The starting design is an 88-residue helical minibinder that lays its second helix across the strands and neighboring loops of its target, a MafI family immunity protein from Gammaproteobacteria.

Target sequence: MNNLIEALNAGKRRGYEERCEIDGASFLFQYAIKKQNNLYYTYFFSVEESQMDVIEDDENEEIQTFRSLDEALSYLINRGAIVEKFSAIKNTLPF

Starting sequence: MKEIIKKLTQKQKFKVSQILKVLDMRVKKAKSDAEIRNSFYKAGGAIAKISPELAEAYLKIVRANTFSVEDKAHPRQIISDIIKMVEN

Predicted complex (target, then binder):
């Protein structure tokens, strides 16, 4: 948690991606958070293996803004994020 | 291929990377040679919606290769190599 707070206060992005099996179907999830202008921005992406052809539409991603870190983390946790997995992201999210 | 990728916006590169990661998931689960090849072509269609030029270069690589369910490391390495080009 302290490393996450320090990174966000320094203007750095944190997040991760993972692949999960849910009811026999494979999903790709991507999670990210940053702090900018004293607001917390979250990125959530979810796509099921059959949905390759709609990725360009931005329909599988959510970008949200929160005034507090706790609200931003709660949003991502409700979407399945595990905060202990957040790490530096350089080249996987356009956020 | 690298020159075409340089022309893409960061958002376009990110979308291509997402498509290719989904392709890798489908190849990993594929049960037949045809299923592997069909997945690559489906990814090509999705890439074409972002960059027809990149899709054309991508499909040349796909057509130049033979895929077997008995050796999934081969198609998965191709996918990984392209992801690396896009993410760098």
């Amino acid at each position: 948690m302290n490393n996450l707070i320090e990174a966000l206060n320094a203007g750095k992005r944190r997040g991760y991606e993972e692949r999960c099996e849910i009811d026999g179907a494979s999903f790709l999830f991507q999670y990210a958070i940053k702090k900018q202008n004293n607001l917390y921005y979250t990125y959530f992406f979810s796509v099921e293996e059959s949905q390759m052809d709609v990725i360009e539409d931005d329909e599988n991603e959510e970008i949200q803004t929160f005034r507090s870190l706790d609200e931003a983390l709660s949003y991502l946790i409700n979407r399945g994020a595990i905060v202990e997995k957040f790490s530096a992201i350089k080249n996987t999210l356009p956020f | 291929m690298k020159e075409i990728i340089k022309k893409l916006t960061q958002k376009q590169k990110f979308k291509v990377s997402q498509i290719l990661k989904v392709l890798d998931m489908r190849v990993k689960k594929a049960k037949s040679d045809a299923e592997i090849r069909n997945s690559f072509y489906k990814a090509g269609g999705a890439i074409a919606k972002i960059s027809p030029e990149l899709a054309e270069a991508y499909l040349k690589i796909v057509r130049a290769n033979t895929f077997s369910v008995e050796d999934k490391a081969h198609p998965r390495q191709i996918i990984s190599d392209i992801i690396k080009m896009v993410e760098n």

Along helix 2, binder Q18 hydrogen-bonds to target Q30 and Y43, binder F14, I19, V22 and M25 supply nonpolar packing, and lysines pair with acidic target residues. Helix 3 rests against target M52 and E56.

All structures and shifts in binding here come from computation, not experiment. Each mutant is made from and compared with the parent sequence, the best design so far, and edits always refer to the binder.

## Mutant 1

What does F14Y/I19F do?

Result: Predicted affinity decreases sharply. In the parent sequence, F14 lies against target Y43 and T92 to P94, and I19 against target M52 and I55. The larger replacements may crowd these sites, but the mutant has no reliable pose to confirm it.

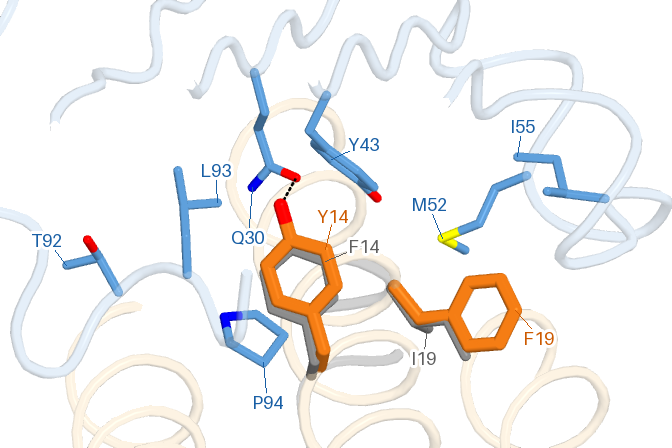
F14Y/I19F near target Y43, M52, I55 and L93, with old side chains gray, new ones orange and target residues blue. In every panel, a dashed line is a polar contact in that particular model; the text counts only contacts that most of the models share.

## Mutant 2

How does K15Y/M25W fare?

Result: It is a large predicted loss, and its placement is uncertain. Tyrosine cannot replace the salt bridges from K15 to target D58 and E61, and tryptophan may fit poorly where flexible M25 follows target S26 to L28.

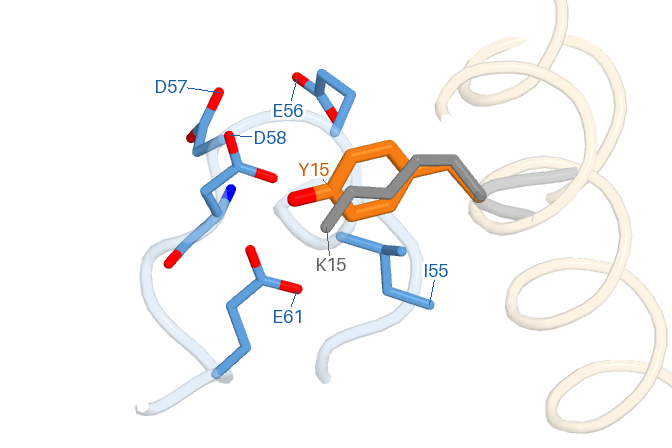
K15Y, overlaid on the parent pose, near target I55, D58 and E61.

## Mutant 3

What follows from K21I/V22Y?

Result: The pair is predicted to destabilize the complex greatly. No dependable pose emerges, but isoleucine lacks the charge that pairs K21 with target E17, and tyrosine may be too large for the place of V22 beside target E49 and M52.

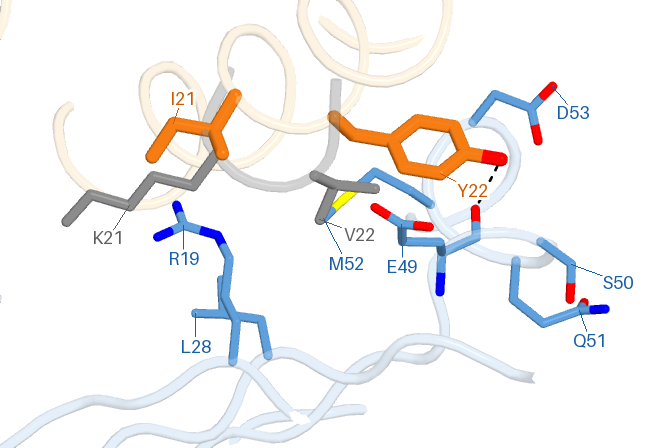
K21I/V22Y near target L28, E49 and M52.

## Mutant 4

What about F14E/K29N?

Result: A much weaker binder is expected, with its orientation unresolved. Glutamate puts charge where F14 meets nonpolar target L93 and P94, while asparagine cannot keep the salt bridge from K29 to target E49.

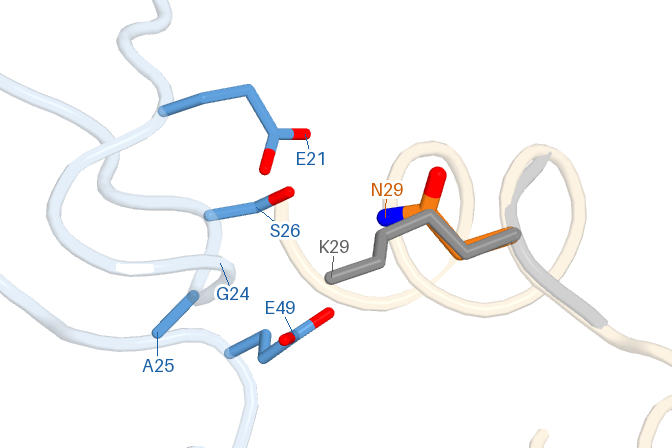
K29N, overlaid on the parent pose, near target E21, G24 and E49.

## Mutant 5

How does A46K/E87V compare?

Result: It is far inferior by the score. K46 keeps alanine's contact with target M52 and adds target D53, while V87 only grazes target T92, where E87 packs. The salt bridge from binder K11 to target D58 and packing of binder I19 on target M52 disappear, suggesting that helix 2 shifts.

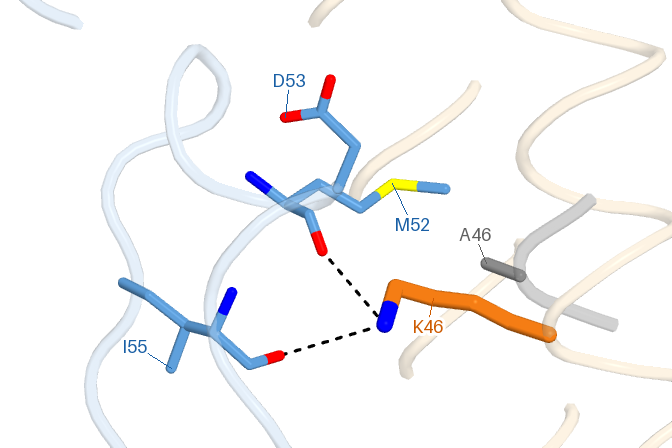
A46K beside target M52, D53 and I55.

## Mutant 6

What happens with F14N/I19N?

Result: Predicted affinity decreases. N14 stays against target T92 to P94 but loses target Y43. N19 hydrogen-bonds to the backbone of target I55 but leaves target M52. The new bond apparently does not repay the lost contacts.

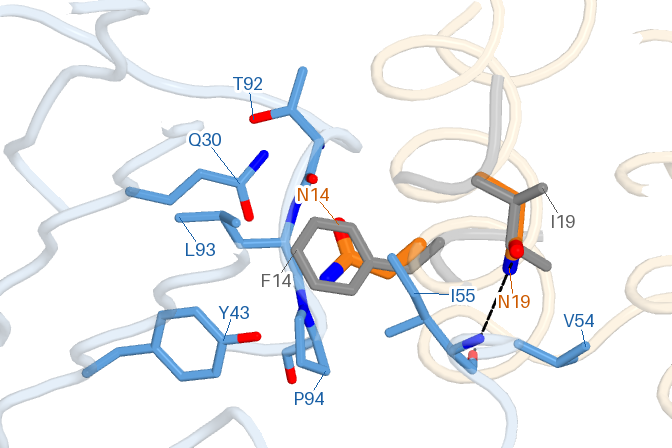
F14N/I19N near target Y43, I55 and T92 to P94.

## Mutant 7

What is the effect of K49Y/N88L?

Result: The predicted loss is large. Y49 still rests on target E56 but lacks lysine's hydrogen bond to the backbone of target D53. Binder position 88 gives up only a faint contact with target N91.

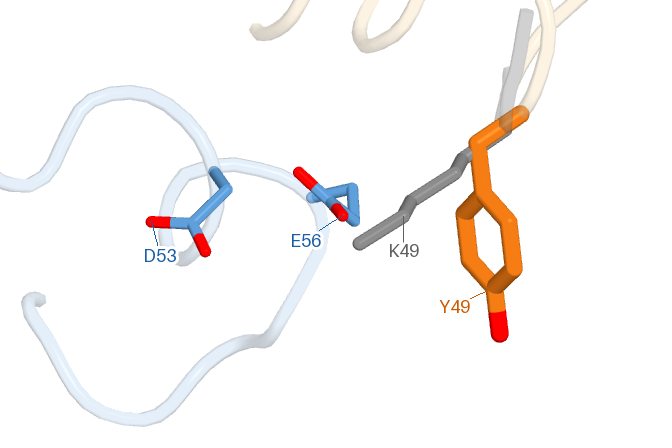
K49Y beside target D53 and E56.

## Mutant 8

And K49Y/E87R?

Result: Predicted affinity decreases steeply, and no clear pose forms. Arginine reverses the charge beside target T92. Both mutants carrying K49Y fare badly, which suggests that the lysine matters, although neither isolates it.

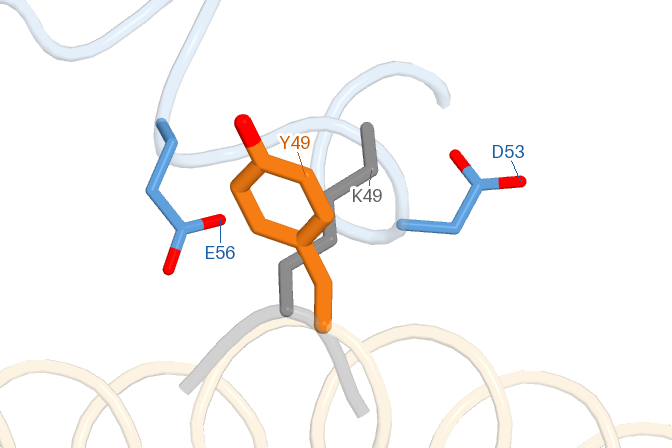
K49Y with target D53 and E56.

## Mutant 9

What does F14T/D71N do?

Result: It is a predicted gain and becomes the parent sequence. T14 gives up the ring's contact with target Y43 but keeps target L93 and P94 and hydrogen-bonds to the backbone of target T92. Threonine's hydroxyl and methyl plausibly suit this mix of backbone and nonpolar surface. Binder K15 loses its bond to target I55. Binder position 71 has no lasting contact before or after, though its contribution cannot be excluded.

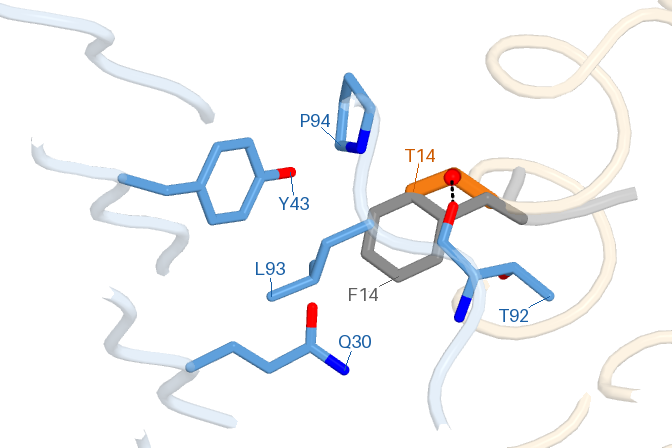
F14T near target Y43 and T92 to P94.

## Mutant 10

How does K21S/M25Y fare?

Result: It is expected to be a far weaker binder. S21 hydrogen-bonds to target R19 but loses the salt bridge to target E17, and Y25 loses methionine's packing on target F27 and L28. Salt bridges from binder D24 and K29 also break.

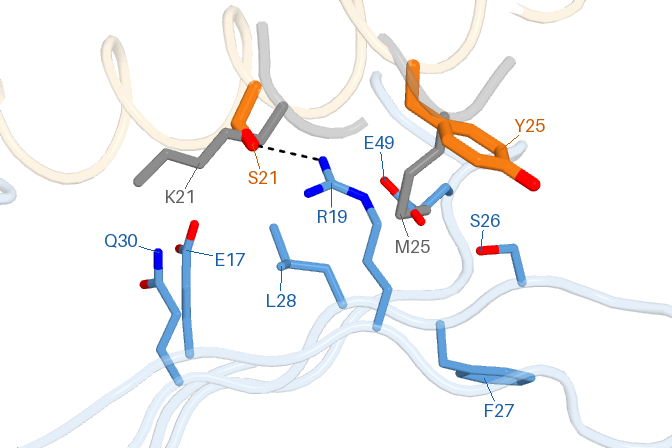
K21S/M25Y near target E17, R19, S26 and L28.

## Mutant 11

What comes of Q18Y/K21D?

Result: These edits are predicted to destabilize the complex severely, leaving no trustworthy pose. Tyrosine probably cannot match the bonds from Q18 to target Q30 and Y43, and aspartate would face a like charge in target E17.

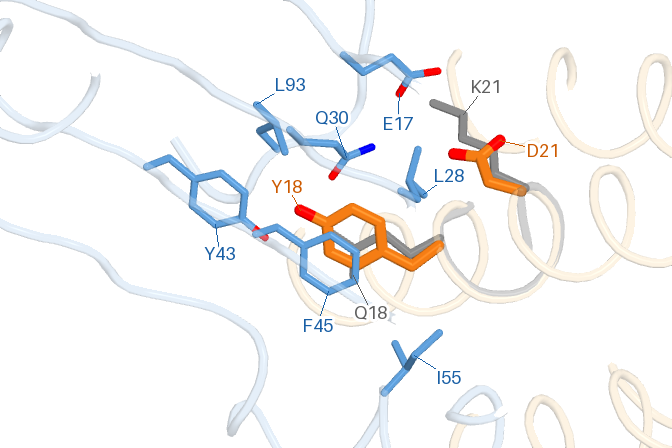
Q18Y/K21D, overlaid on the parent pose, near target E17, Q30 and Y43.

## Mutant 12

How about Q18M/E87I?

Result: By the score, it is greatly inferior. Binder M18 lies against target E18 and C20, and binder I87 leaves target N91 and T92 to brush target I77 and A81. The binder has moved, perhaps because methionine lacks glutamine's anchoring amide.

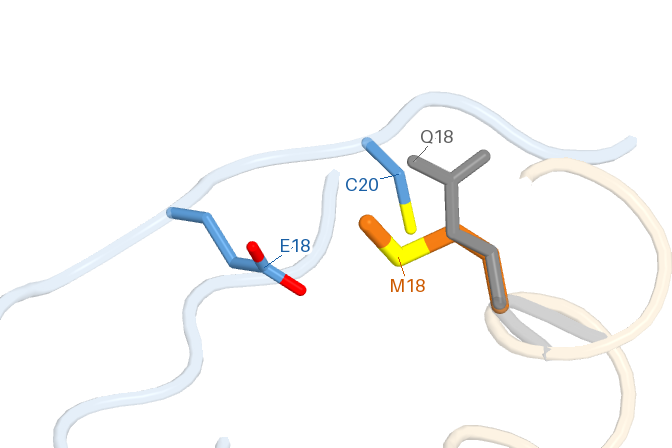
Q18M near target E18 and C20, with the parent binder overlaid on the new pose.

## Mutant 13

What does K21H/L23F change?

Result: Predicted affinity decreases markedly. H21 hydrogen-bonds to target E17 but loses lysine's salt bridge there and its packing on target L28. F23 gains a fuller contact with target M52 as binder A43 loses its own, so the ring may merely exchange one contact for another.

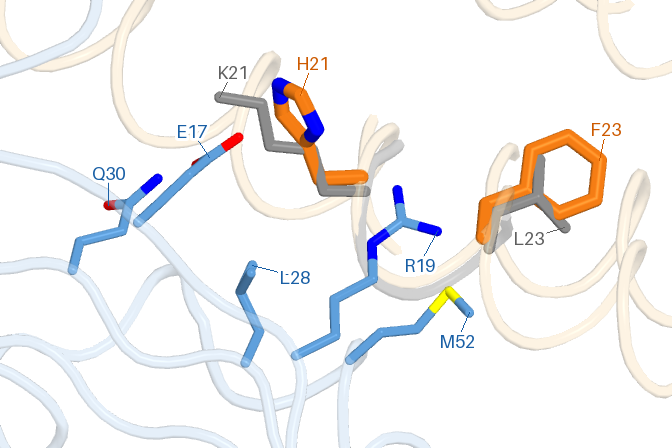
K21H/L23F near target E17, L28 and M52.

## Mutant 14

How does Q18I/M25Q compare?

Result: It brings a large predicted loss, with no settled pose. The chemistry seems reversed: isoleucine cannot hydrogen-bond to target Q30 and Y43 through its side chain, while polar glutamine replaces methionine against target F27 and L28.

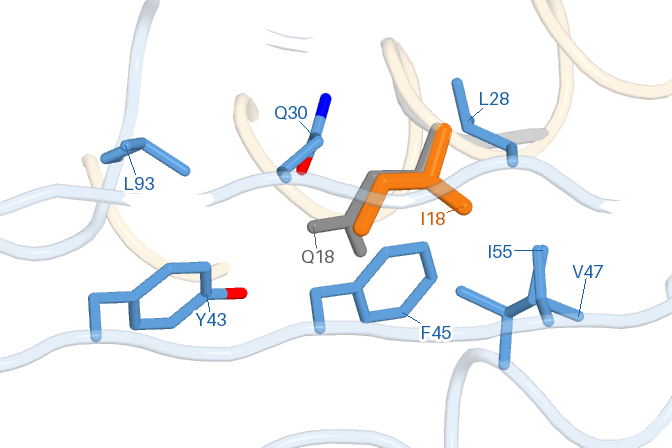
Q18I, overlaid on the parent pose, near target Q30, Y43 and F45.

## Mutant 15

What happens with K13H/R26E?

Result: A much weaker binder is expected. In the parent sequence, K13 touches target T92 and R26 bonds to the backbone of target E49. Glutamate may be repelled by that acidic residue, but the pose is too uncertain to tell.

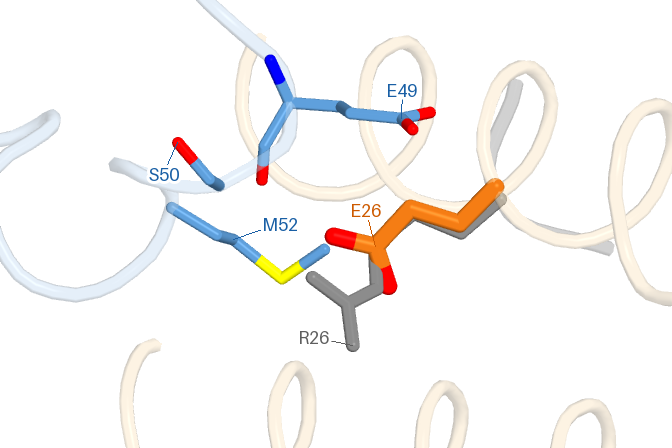
R26E near target E49, S50 and M52.

## Mutant 16

What is the effect of T14R/K21M?

Result: It is inferior by the score. R14 trades threonine's bond to target T92 for one to target Y43 and a salt bridge with target E61. M21 preserves packing on target E17 and L28 but lacks lysine's charge, a loss that may outweigh the additions.

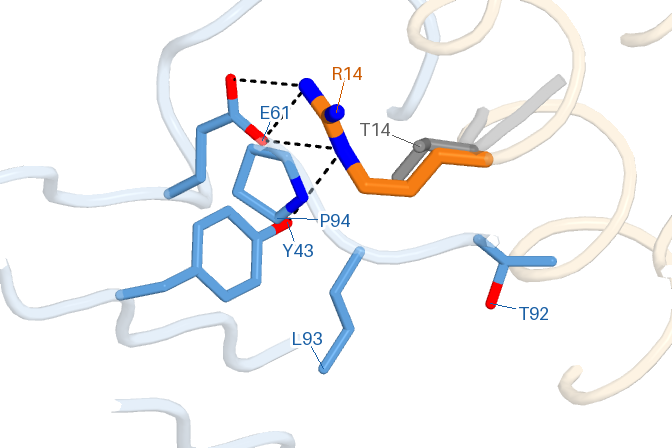
T14R near target Y43, E61 and T92.

## Mutant 17

What about I19W/I50Y?

Result: The pair is predicted to destabilize the complex. W19 keeps target M52 but loses target I55, and Y50 leaves target E56. Despite new salt bridges elsewhere, binder K15 and Q18 also lose target I55, suggesting that the rings push this patch away.

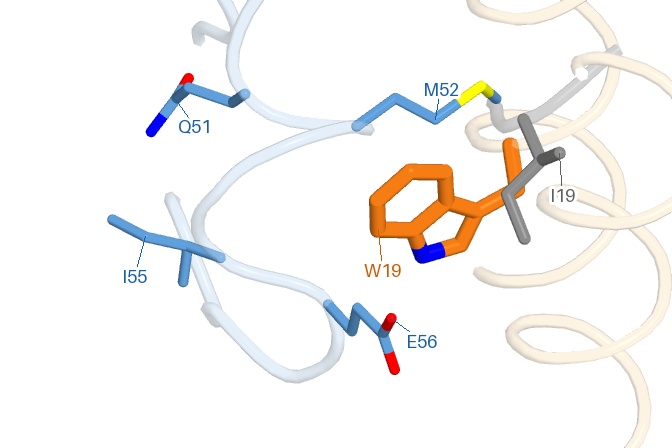
I19W near target M52, I55 and E56.

## Mutant 18

How does K13A/Q18S fare?

Result: Predicted affinity decreases greatly, and the binder cannot be placed reliably. Alanine likely falls short of target T92, and serine, though polar, is probably too short to bridge target Q30 and Y43.

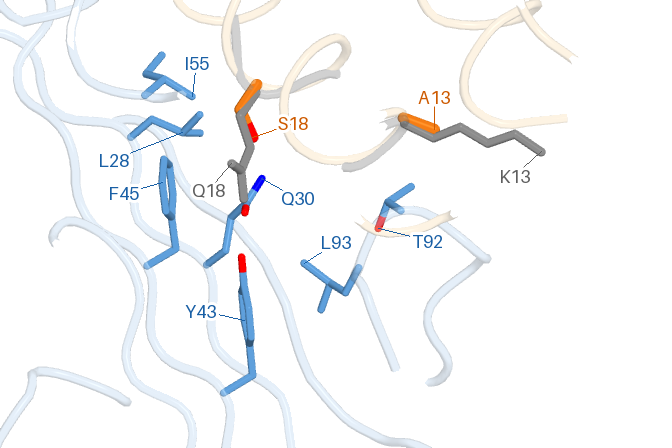
K13A/Q18S near target Q30, Y43 and T92.

## Mutant 19

What follows from Q10H/R26I?

Result: Predicted affinity increases, and both edits are kept. H10 retains glutamine's packing on target T92 and P94, adds target L93, and moves the backbone hydrogen bond from target T92 to L93. I26 gives up arginine's bond to target E49 and only skims the surface. Histidine's flat, polar ring may fit the loop better, but neither edit is tested alone.

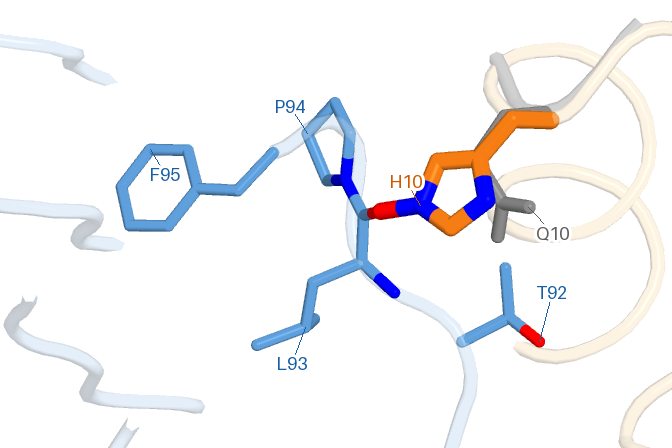
Q10H beside target T92, L93, P94 and F95.

## What does this target want from a binder?

The best design is mutant 19, which carries Q10H/F14T/R26I/D71N. It is far superior to the start by the score, and its interface is modelled with confidence.

Final sequence: MKEIIKKLTHKQKTKVSQILKVLDMIVKKAKSDAEIRNSFYKAGGAIAKISPELAEAYLKIVRANTFSVENKAHPRQIISDIIKMVEN

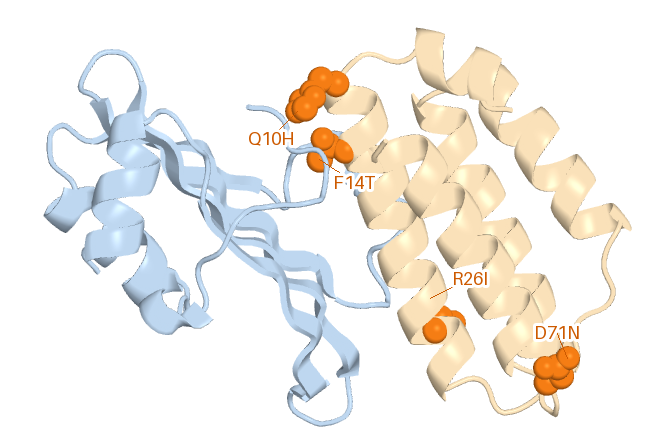
The final complex, with the target pale blue, the binder pale orange and side chains that differ from the start as orange spheres.

The predictions favor an interface carried by helix 2, though paired edits make each preference an inference. At its center, binder Q18 offers an amide to target Q30 and Y43, and binder K21 combines positive charge for target E17 with packing on target L28. Every mutant altering either is a predicted loss.

Beside target T92 to P94, the favored side chains both pack and hydrogen-bond to backbone, as binder H10 and T14 do. Moderate nonpolar residues suit the rest: binder I19 and V22 on target M52, and binder M25 along target S26 to L28. Binder K11, K15 and K29 complement acidic target D58, E21 and E49. On helix 3, the predictions favor keeping small A43 and A46 against target M52, and K49 and I50 against target E56.

They disfavor aromatic bulk at binder positions 19, 22 and 25, removal of the salt-bridging lysines, and acidic side chains facing target E17 or E49. Added contacts offer little predicted benefit when they come at the cost of these anchors.